# Mutating a nanobody against a Pseudomonadota DNA-binding protein

The target is a DNA-binding protein from Pseudomonadota.

Target sequence: MLASDTTYQPLPMHLSAQTHYQAELDAGRFCIQRCPQCQNHVFTPRELCPHCGAGGLRWVRASGLGTVYSTSTIARKQDAGGNYNVALIDLDEGVRMMSRVEGLAPEGVAIGLRVQAHVAQKDGRGLVLFQPAAQGGAA

Starting nanobody, numbered sequentially along its chain: EVQLVESGGGLVQPGRSLTLSCAASGFTVSNYIMGWYRQAPGKQRELVAAIHGEGTLYADSVKGRFTISRDNAKNSIYLQMNSLRPEDTALYYCAADTGSIRGSDYWGQGTQVTVSS

Modelled complex:
Amino acid sequence: MLASDTTYQPLPMHLSAQTHYQAELDAGRFCIQRCPQCQNHVFTPRELCPHCGAGGLRWVRASGLGTVYSTSTIARKQDAGGNYNVALIDLDEGVRMMSRVEGLAPEGVAIGLRVQAHVAQKDGRGLVLFQPAAQGGAA
Amino acid sequence: EVQLVESGGGLVQPGRSLTLSCAASGFTVSNYIMGWYRQAPGKQRELVAAIHGEGTLYADSVKGRFTISRDNAKNSIYLQMNSLRPEDTALYYCAADTGSIRGSDYWGQGTQVTVSS
């Protein structure tokens, strides 16, 4: 699976890094930043590379593949949707983000689980959610 | 220069409470995944709690007893530790995720919590 941007078109107006990230999510695209100087990926969205200090961070499509680094089950009333997961996910690009893993019981989300992102819509806004990745490529 | 300074550790009896504080400088805590980690002698460092935006996450061993919080005006995070147990004895670190797993996170020096009769 490719981790690099292949068909990305930036928004037409310069926006703050956080606003740009959210606008891409609202449009159904999960994007992260990459530093043009040191080549590290960057998340959360910001104006300067935290590794080398360079500006001009570039937006690229994220692969969405990652591994659960840490996980917790959050209690919630059944009529509000029941318990749900919160996790820290290490993306294959080398950045960490907080999100939720769905598609299995929240208590069944384990450290080391391979996951795939998708962009969901909630209350008119895009957000990144994860689900278990398909098991290896064997058919 | 980035600094994280923990405080609030100490010796306490089982069942008591303690609040750890972490004051950050050189960056804005709300822009980072902030976390508390702990390391007991002879054990690997483990994540205790993390906060980013409105999301929080807790290790199973502390869930329901510990609460992480953030005060953006003071550029600080806190760990409220209730119902302390001897197994909570550890050196507690504040950490900020730098946005890359390959890079080093920012870490404080740590504050010792000892829970003993």

Every structure and outcome here comes from computer prediction, and none has been measured in an experiment.

## Step 1: L57→N

Problem: Is predicted binding gained or reduced with the binder mutation L57→N?

Solution: Reduced. In the starting design, binder L57 in CDR2 rests against target strand residues S70, T71, S72, V86 and A87. With asparagine, the nanobody cannot be placed reliably, so its new contacts are unknown. A polar amide probably replaces leucine's nonpolar packing poorly. The starting design remains the template, the best design so far, on which each step builds.

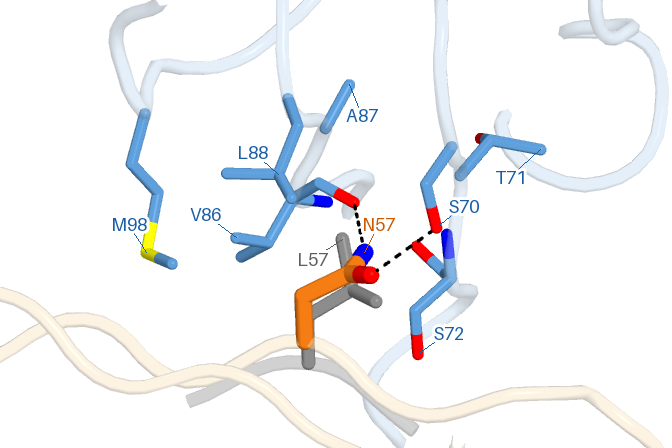
L57→N, with the old side chain gray, the new one orange, and target S70, T71, S72, V86 and A87 blue. Throughout, dashed lines are the polar contacts of just the one model drawn; only those that persist from model to model count as bonds in the text.

## Step 2: I33→Y and I101→T

Problem: Would I33→Y with I101→T strengthen the binder's modelled grip on the target?

Solution: No, the predicted grip weakens greatly. Binder I33 in CDR1 lies against target L88, R96 and M97. Binder I101 in CDR3 meets target D90 and G94, sharing a backbone hydrogen bond with the latter. The variant has no dependable placement. Tyrosine may crowd its site and threonine may offer too little surface, but their effects cannot be separated.

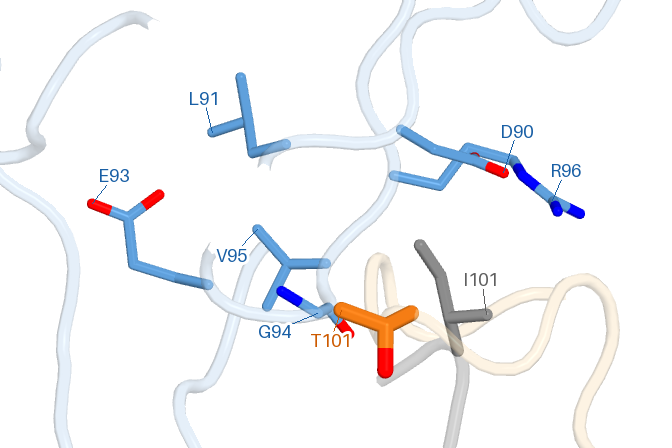
I101→T near target D90, G94 and R96, with the variant overlaid on the template's pose.

## Step 3: I101→M

Problem: Should I expect I101→M to boost binding?

Solution: No, expect a decline. Methionine keeps the position beside target D90 and G94 nonpolar, yet the modelled complex becomes uncertain. Hydrophobicity alone seems insufficient here, though the contacts do not reveal why.

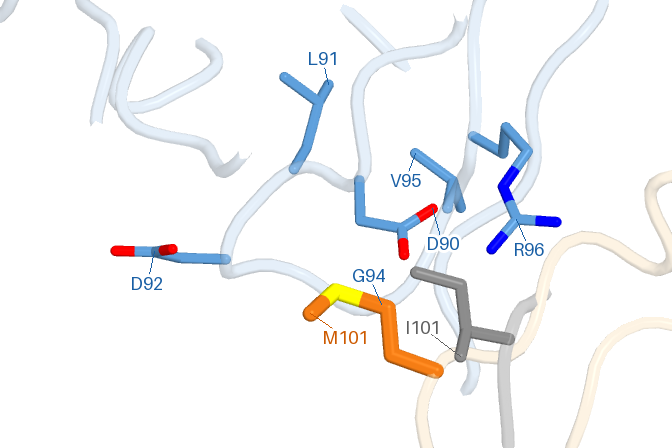
I101→M beside target D90, L91, G94 and R96.

## Step 4: G55→I

Problem: Does the G55→I variant lose predicted affinity for the target?

Solution: Yes, predicted affinity is lost. Binder G55 in CDR2 only grazes target M98, and the variant gives no trustworthy contacts to compare. Isoleucine branches right next to the backbone, a shape that may sit awkwardly in this loop.

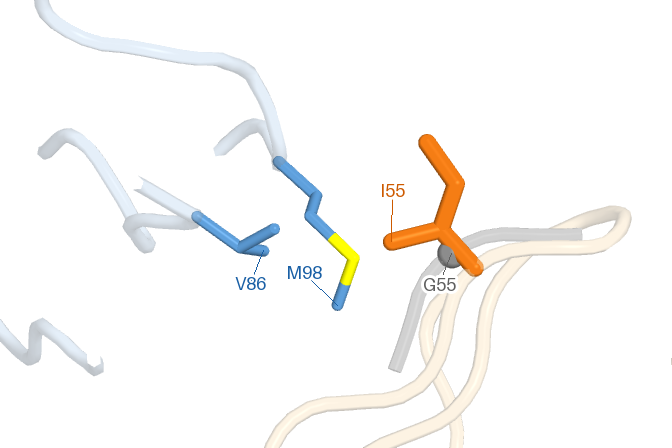
G55→I beside target V86 and M98.

## Step 5: H52→D and G99→S

Problem: Is computed binding gained or reduced with H52→D and G99→S?

Solution: Sharply reduced. Binder H52 leans on target T44 and M98, while binder G99 skims target H41, V42, F43, R46, G94 and V95. Where the variant sits is unclear. A carboxylate may be unwelcome against methionine, and serine may need room that glycine does not. Either mutation, or both, could be responsible.

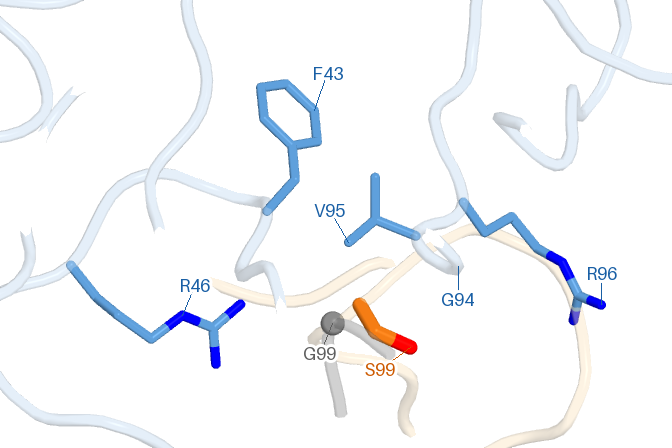
G99→S near target F43, R46 and V95, with the variant overlaid on the template's pose.

## Step 6: L57→D

Problem: Would L57→D strengthen the binder's predicted hold on the target?

Solution: No, the predicted hold is far weaker. The snug fit of binder L57 against the target strands around S72 and V86 gives way to an uncertain complex. Aspartate is short and charged, and removing its surrounding water to cover that patch is probably costly.

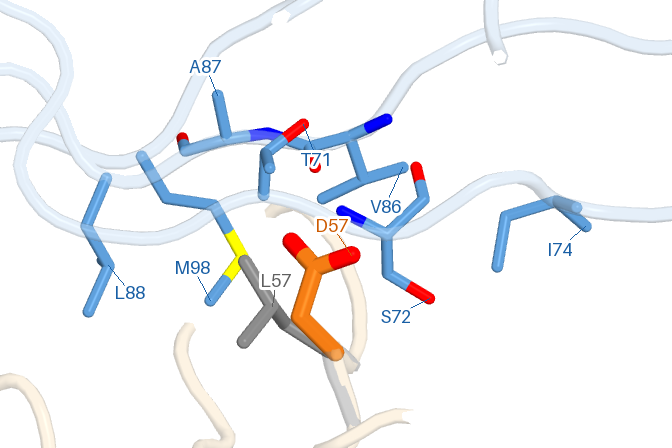
L57→D near target T71, S72 and V86, superimposed on the template's pose.

## Step 7: I33→M and I101→K

Problem: Should I expect I33→M with I101→K to boost binding?

Solution: No, a decline is expected. Flexible chains replace the branched binder residues that meet target L88, R96 and M97 on one side and D90 and G94 on the other. Lysine could in principle pair with target D90, but no reliable structure supports that. Neither mutation is tested alone, so the cause stays open.

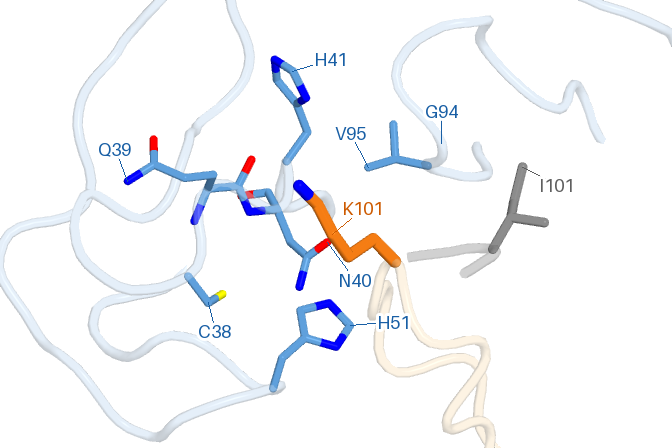
I101→K near target H41, H51, G94 and V95, superimposed on the template's pose.

## Step 8: I51→L and G99→N

Problem: Does the variant with I51→L and G99→N lose modelled affinity?

Solution: Yes, much of the modelled affinity is lost. Binder I51 only brushes target M98, and binder G99 lies lightly against the surface around target F43 and V95. The variant's contacts cannot be trusted. Adding an amide side chain to glycine is the bigger chemical change, but the leucine may also contribute.

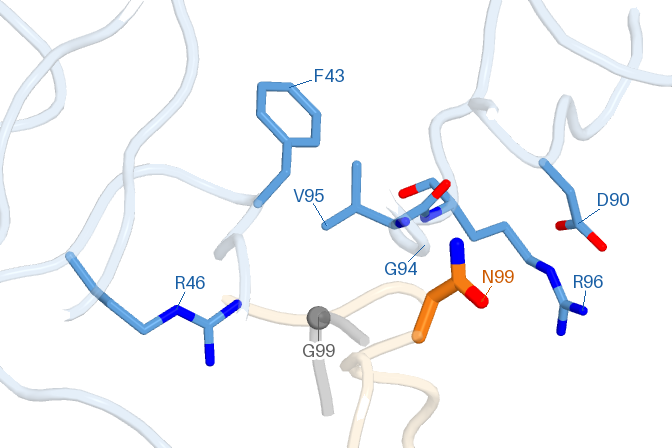
G99→N near target F43, R46 and R96, overlaid on the template's pose.

## Step 9: L57→H

Problem: Is predicted binding gained or reduced with L57→H?

Solution: Greatly reduced, and the nanobody's placement becomes doubtful. Histidine's flat, polar ring probably cannot reproduce leucine's fit against target S70 to S72, V86 and A87. Together with asparagine and aspartate, it suggests that this patch prefers an aliphatic side chain.

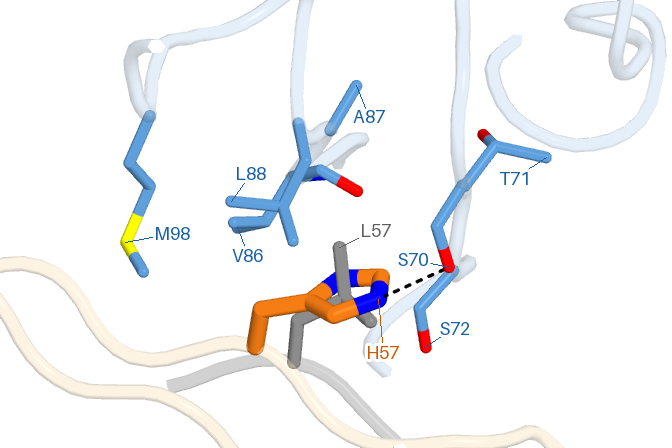
L57→H among target S70, T71, S72, V86 and A87.

## Step 10: G99→L

Problem: Would G99→L strengthen the binder's computed grip?

Solution: No, the computed grip weakens severely, and no clear arrangement emerges. This time binder G99 changes alone. Its light contacts with target H41 to F43, R46, G94 and V95 may mark a narrow passage with little room for a side chain. That reading also fits the paired mutations involving serine and asparagine here.

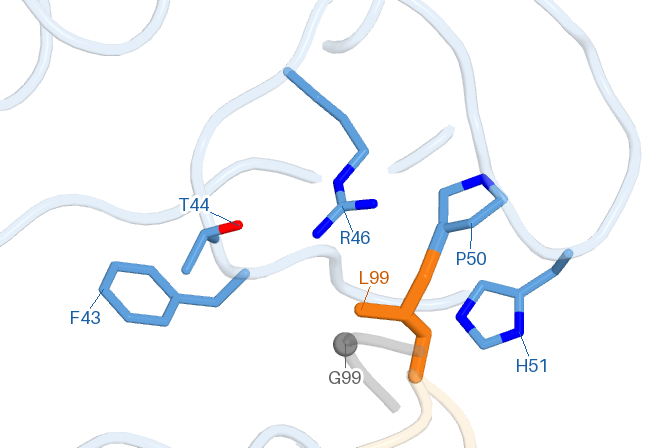
G99→L near target F43, T44, R46, P50 and H51.

## Step 11: I101→R

Problem: Should I expect I101→R to boost binding?

Solution: Yes, a boost is predicted. Binder R101 keeps the backbone hydrogen bond with target G94, while its packing shifts from target D90 and G94 to G94, V95 and R96. Arginine's long stem and water-friendly tip may suit this surface. The contacts explain the gain only partly, since the new charge sits near the positive target R96 and binder Y58 loses its backbone hydrogen bond to target S72. I101→R joins the template.

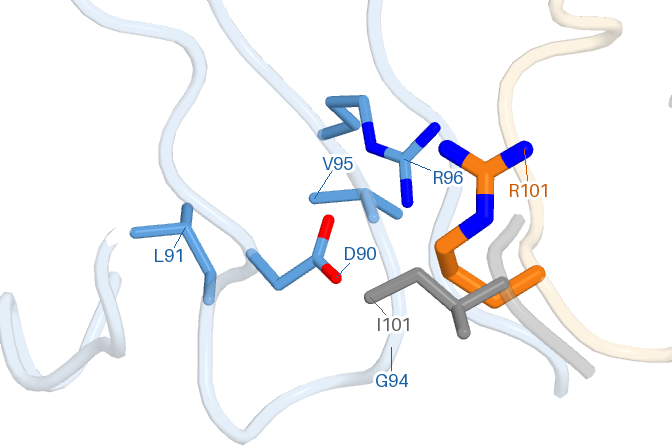
I101→R beside target D90, G94, V95 and R96.

## Step 12: I33→F

Problem: Does the I33→F variant lose predicted affinity?

Solution: Yes, the predicted loss is large. Binder I33 nestles against the target around L88, whereas the phenylalanine variant has no credible fit. Both side chains are hydrophobic, so the likely trouble is the ring's size and rigidity. The template keeps I33.

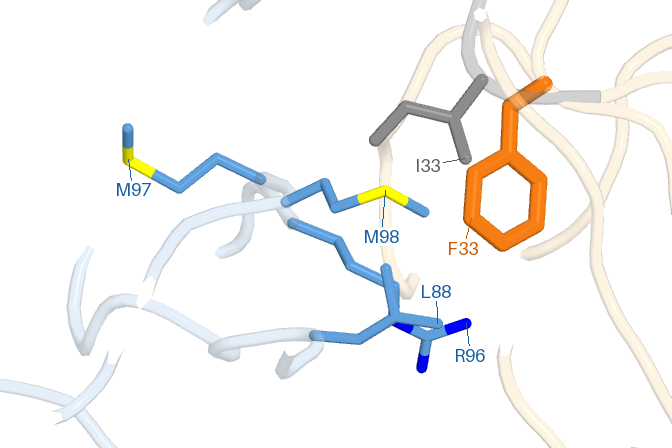
I33→F beside target L88, R96, M97 and M98.

## Step 13: G55→L and S104→P

Problem: Is modelled binding gained or reduced with G55→L and S104→P?

Solution: Gained. Where glycine hardly reaches target M98, binder L55 covers target V86, M98, S99 and R100. Leucine branches farther from the backbone than isoleucine, which may explain the contrast with step 4. Binder S104 brushes target H51, and P104 makes no lasting contact.

Elsewhere, binder Y58 regains its bond to target S72 and meets target I74, and binder T98 forms a backbone hydrogen bond with target T44. Binder I33 loses touch with target M97, and binder R101 loses its backbone bond with target G94. Leucine offers the more visible explanation, but proline could help by shaping CDR3. Both mutations enter the template.

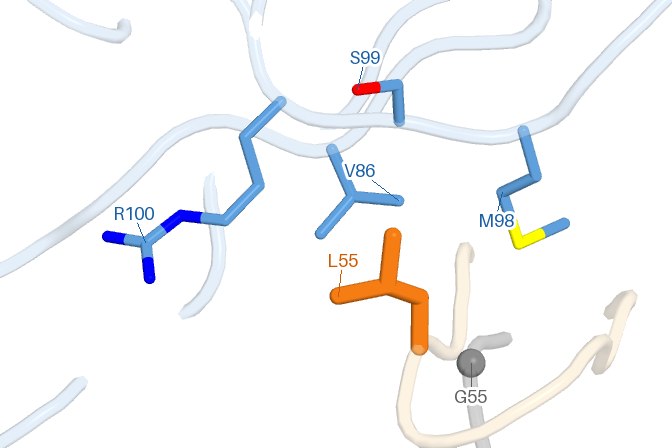
G55→L beside target V86, M98, S99 and R100.

## Step 14: L57→D

Problem: Would L57→D strengthen the current template's predicted grip?

Solution: No, it greatly weakens the predicted grip. Binder L57 still covers target S70 to S72, V86 and A87, and aspartate again leaves the complex unresolved. The nearby binder L55 apparently cannot compensate for a charge on this patch.

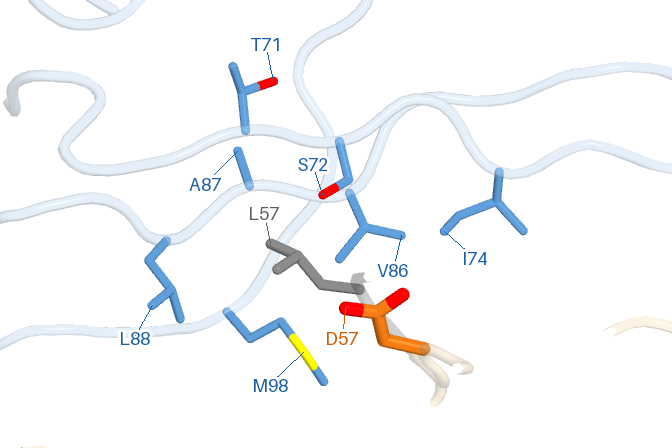
L57→D near target T71, S72, I74, V86 and A87.

## Step 15: R101→G

Problem: Should I expect R101→G to boost binding?

Solution: No, expect a decline. In the current template, binder R101 lies along target D90, G94 and V95, forming a salt bridge with D90 and a hydrogen bond to the backbone of target L91. Glycine retains only faint contact with target G94 and V95, and binder T98 stops resting against target R46. Losing the long side chain's contacts plausibly explains the drop, and the template keeps arginine.

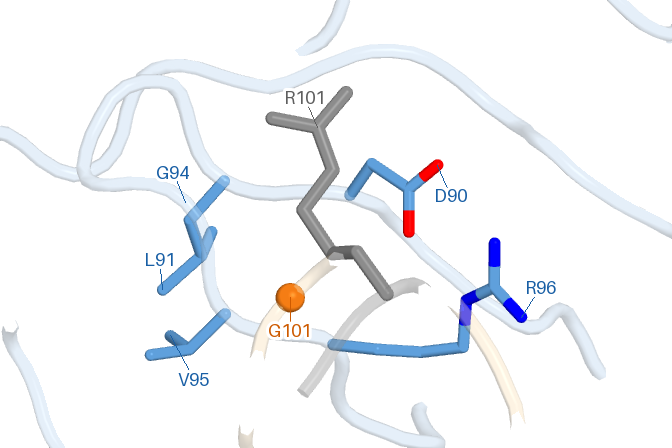
R101→G beside target D90, L91, G94 and V95.

## Step 16: I33→W

Problem: Does the I33→W variant lose computed affinity?

Solution: Yes, computed affinity falls steeply. Binder I33 now sits against just target L88, yet tryptophan leaves the nanobody without a convincing placement. As with phenylalanine, and possibly tyrosine, the space seems too tight for an aromatic ring.

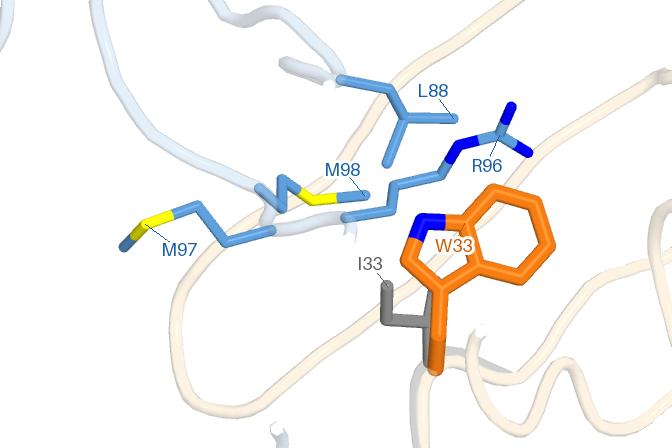
I33→W near target L88, R96 and M97, overlaid on the template's pose.

## Step 17: L55→N

Problem: Is predicted binding gained or reduced with L55→N?

Solution: Strongly reduced. Binder N55 still touches target M98 and hydrogen-bonds to target R100, but it lacks leucine's packing against target V86, S99 and R100. Binder I33 recovers target M97, while binder R101 trades its salt bridge with target D90 for a backbone hydrogen bond to target R96. The new contacts apparently cannot repay those lost, which supports a real role for leucine. The template retains L55.

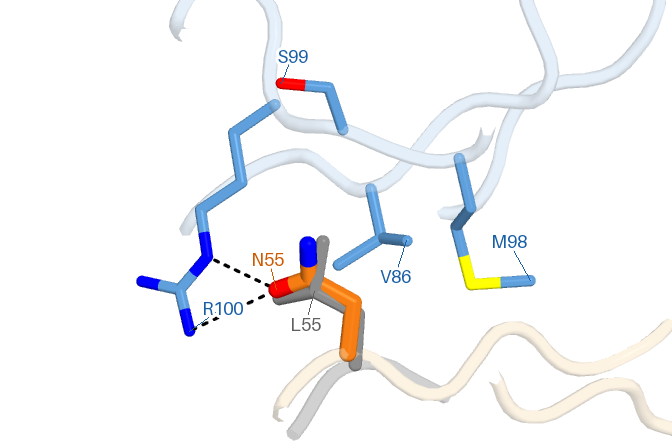
L55→N beside target V86, M98, S99 and R100.

## Step 18: T98→S

Problem: Would T98→S strengthen the binder's modelled hold?

Solution: Yes, it strengthens predicted binding. Binder S98 keeps the backbone hydrogen bond with target T44 but gives up threonine's packing and backbone bond with target R46. Nearby, binder S100 gains a backbone hydrogen bond to target H51. Binder R101 leaves target D90 and G94, salt bridge included, and bonds to the backbone of target P50, while binder R102 settles against target D90. Removing a methyl group may let CDR3 rearrange more comfortably. T98→S is carried forward.

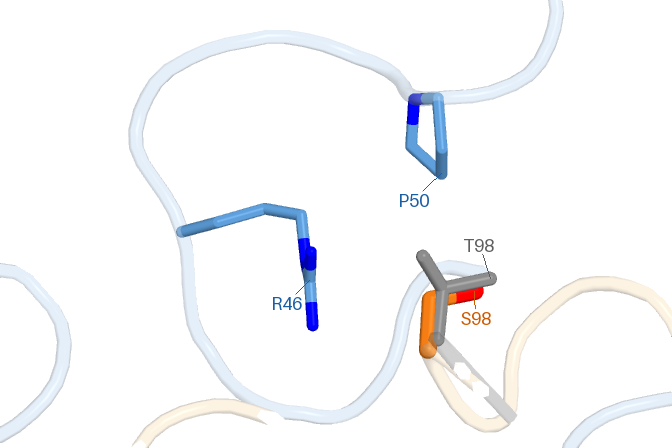
T98→S near target R46 and P50.

## The design with G55→L, T98→S, I101→R and S104→P

This last template is the best design overall, with far better predicted binding than the start and a confidently modelled interface.

Final sequence: EVQLVESGGGLVQPGRSLTLSCAASGFTVSNYIMGWYRQAPGKQRELVAAIHGELTLYADSVKGRFTISRDNAKNSIYLQMNSLRPEDTALYYCAADSGSRRGPDYWGQGTQVTVSS

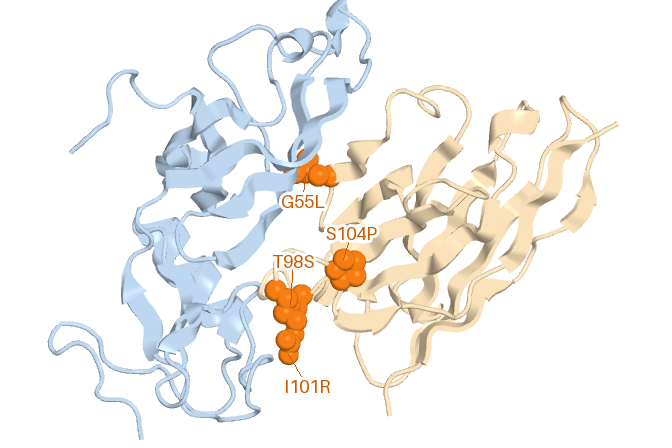
The whole final complex, with the target pale blue, the binder pale orange and the side chains that differ from the start as orange spheres.

## What this target wants from a binder

The predictions favor aliphatic side chains against the target's strands. Binder L57 covers target S70 to S72, V86 and A87, binder L55 covers target V86 and M98 to R100, and binder I33 fits against target L88, R96 and M97. Binder H52 adds contact with target M98. Polar links surround these, including a salt bridge from binder D97 to target R96 and hydrogen bonds from binder N31 and Y32 to target R46, though these binder residues are never varied.

In CDR3, the predictions favor small residues at binder positions 98 and 99, where serine and glycine bond through their backbones to target T44 and R96. Arginine fares best among the residues tried at binder position 101, although its partners shift and no single salt bridge accounts for its advantage. Binder P104 is compatible with this arrangement, but its own contribution is unknown.

The predictions argue against polar or charged residues at binder position 57, aromatic rings at 33, isoleucine or asparagine at 55, and methionine or glycine at 101. They also favor judging each lightly touching glycine separately: binder position 55 accommodates a leucine, while position 99 appears best left without a side chain.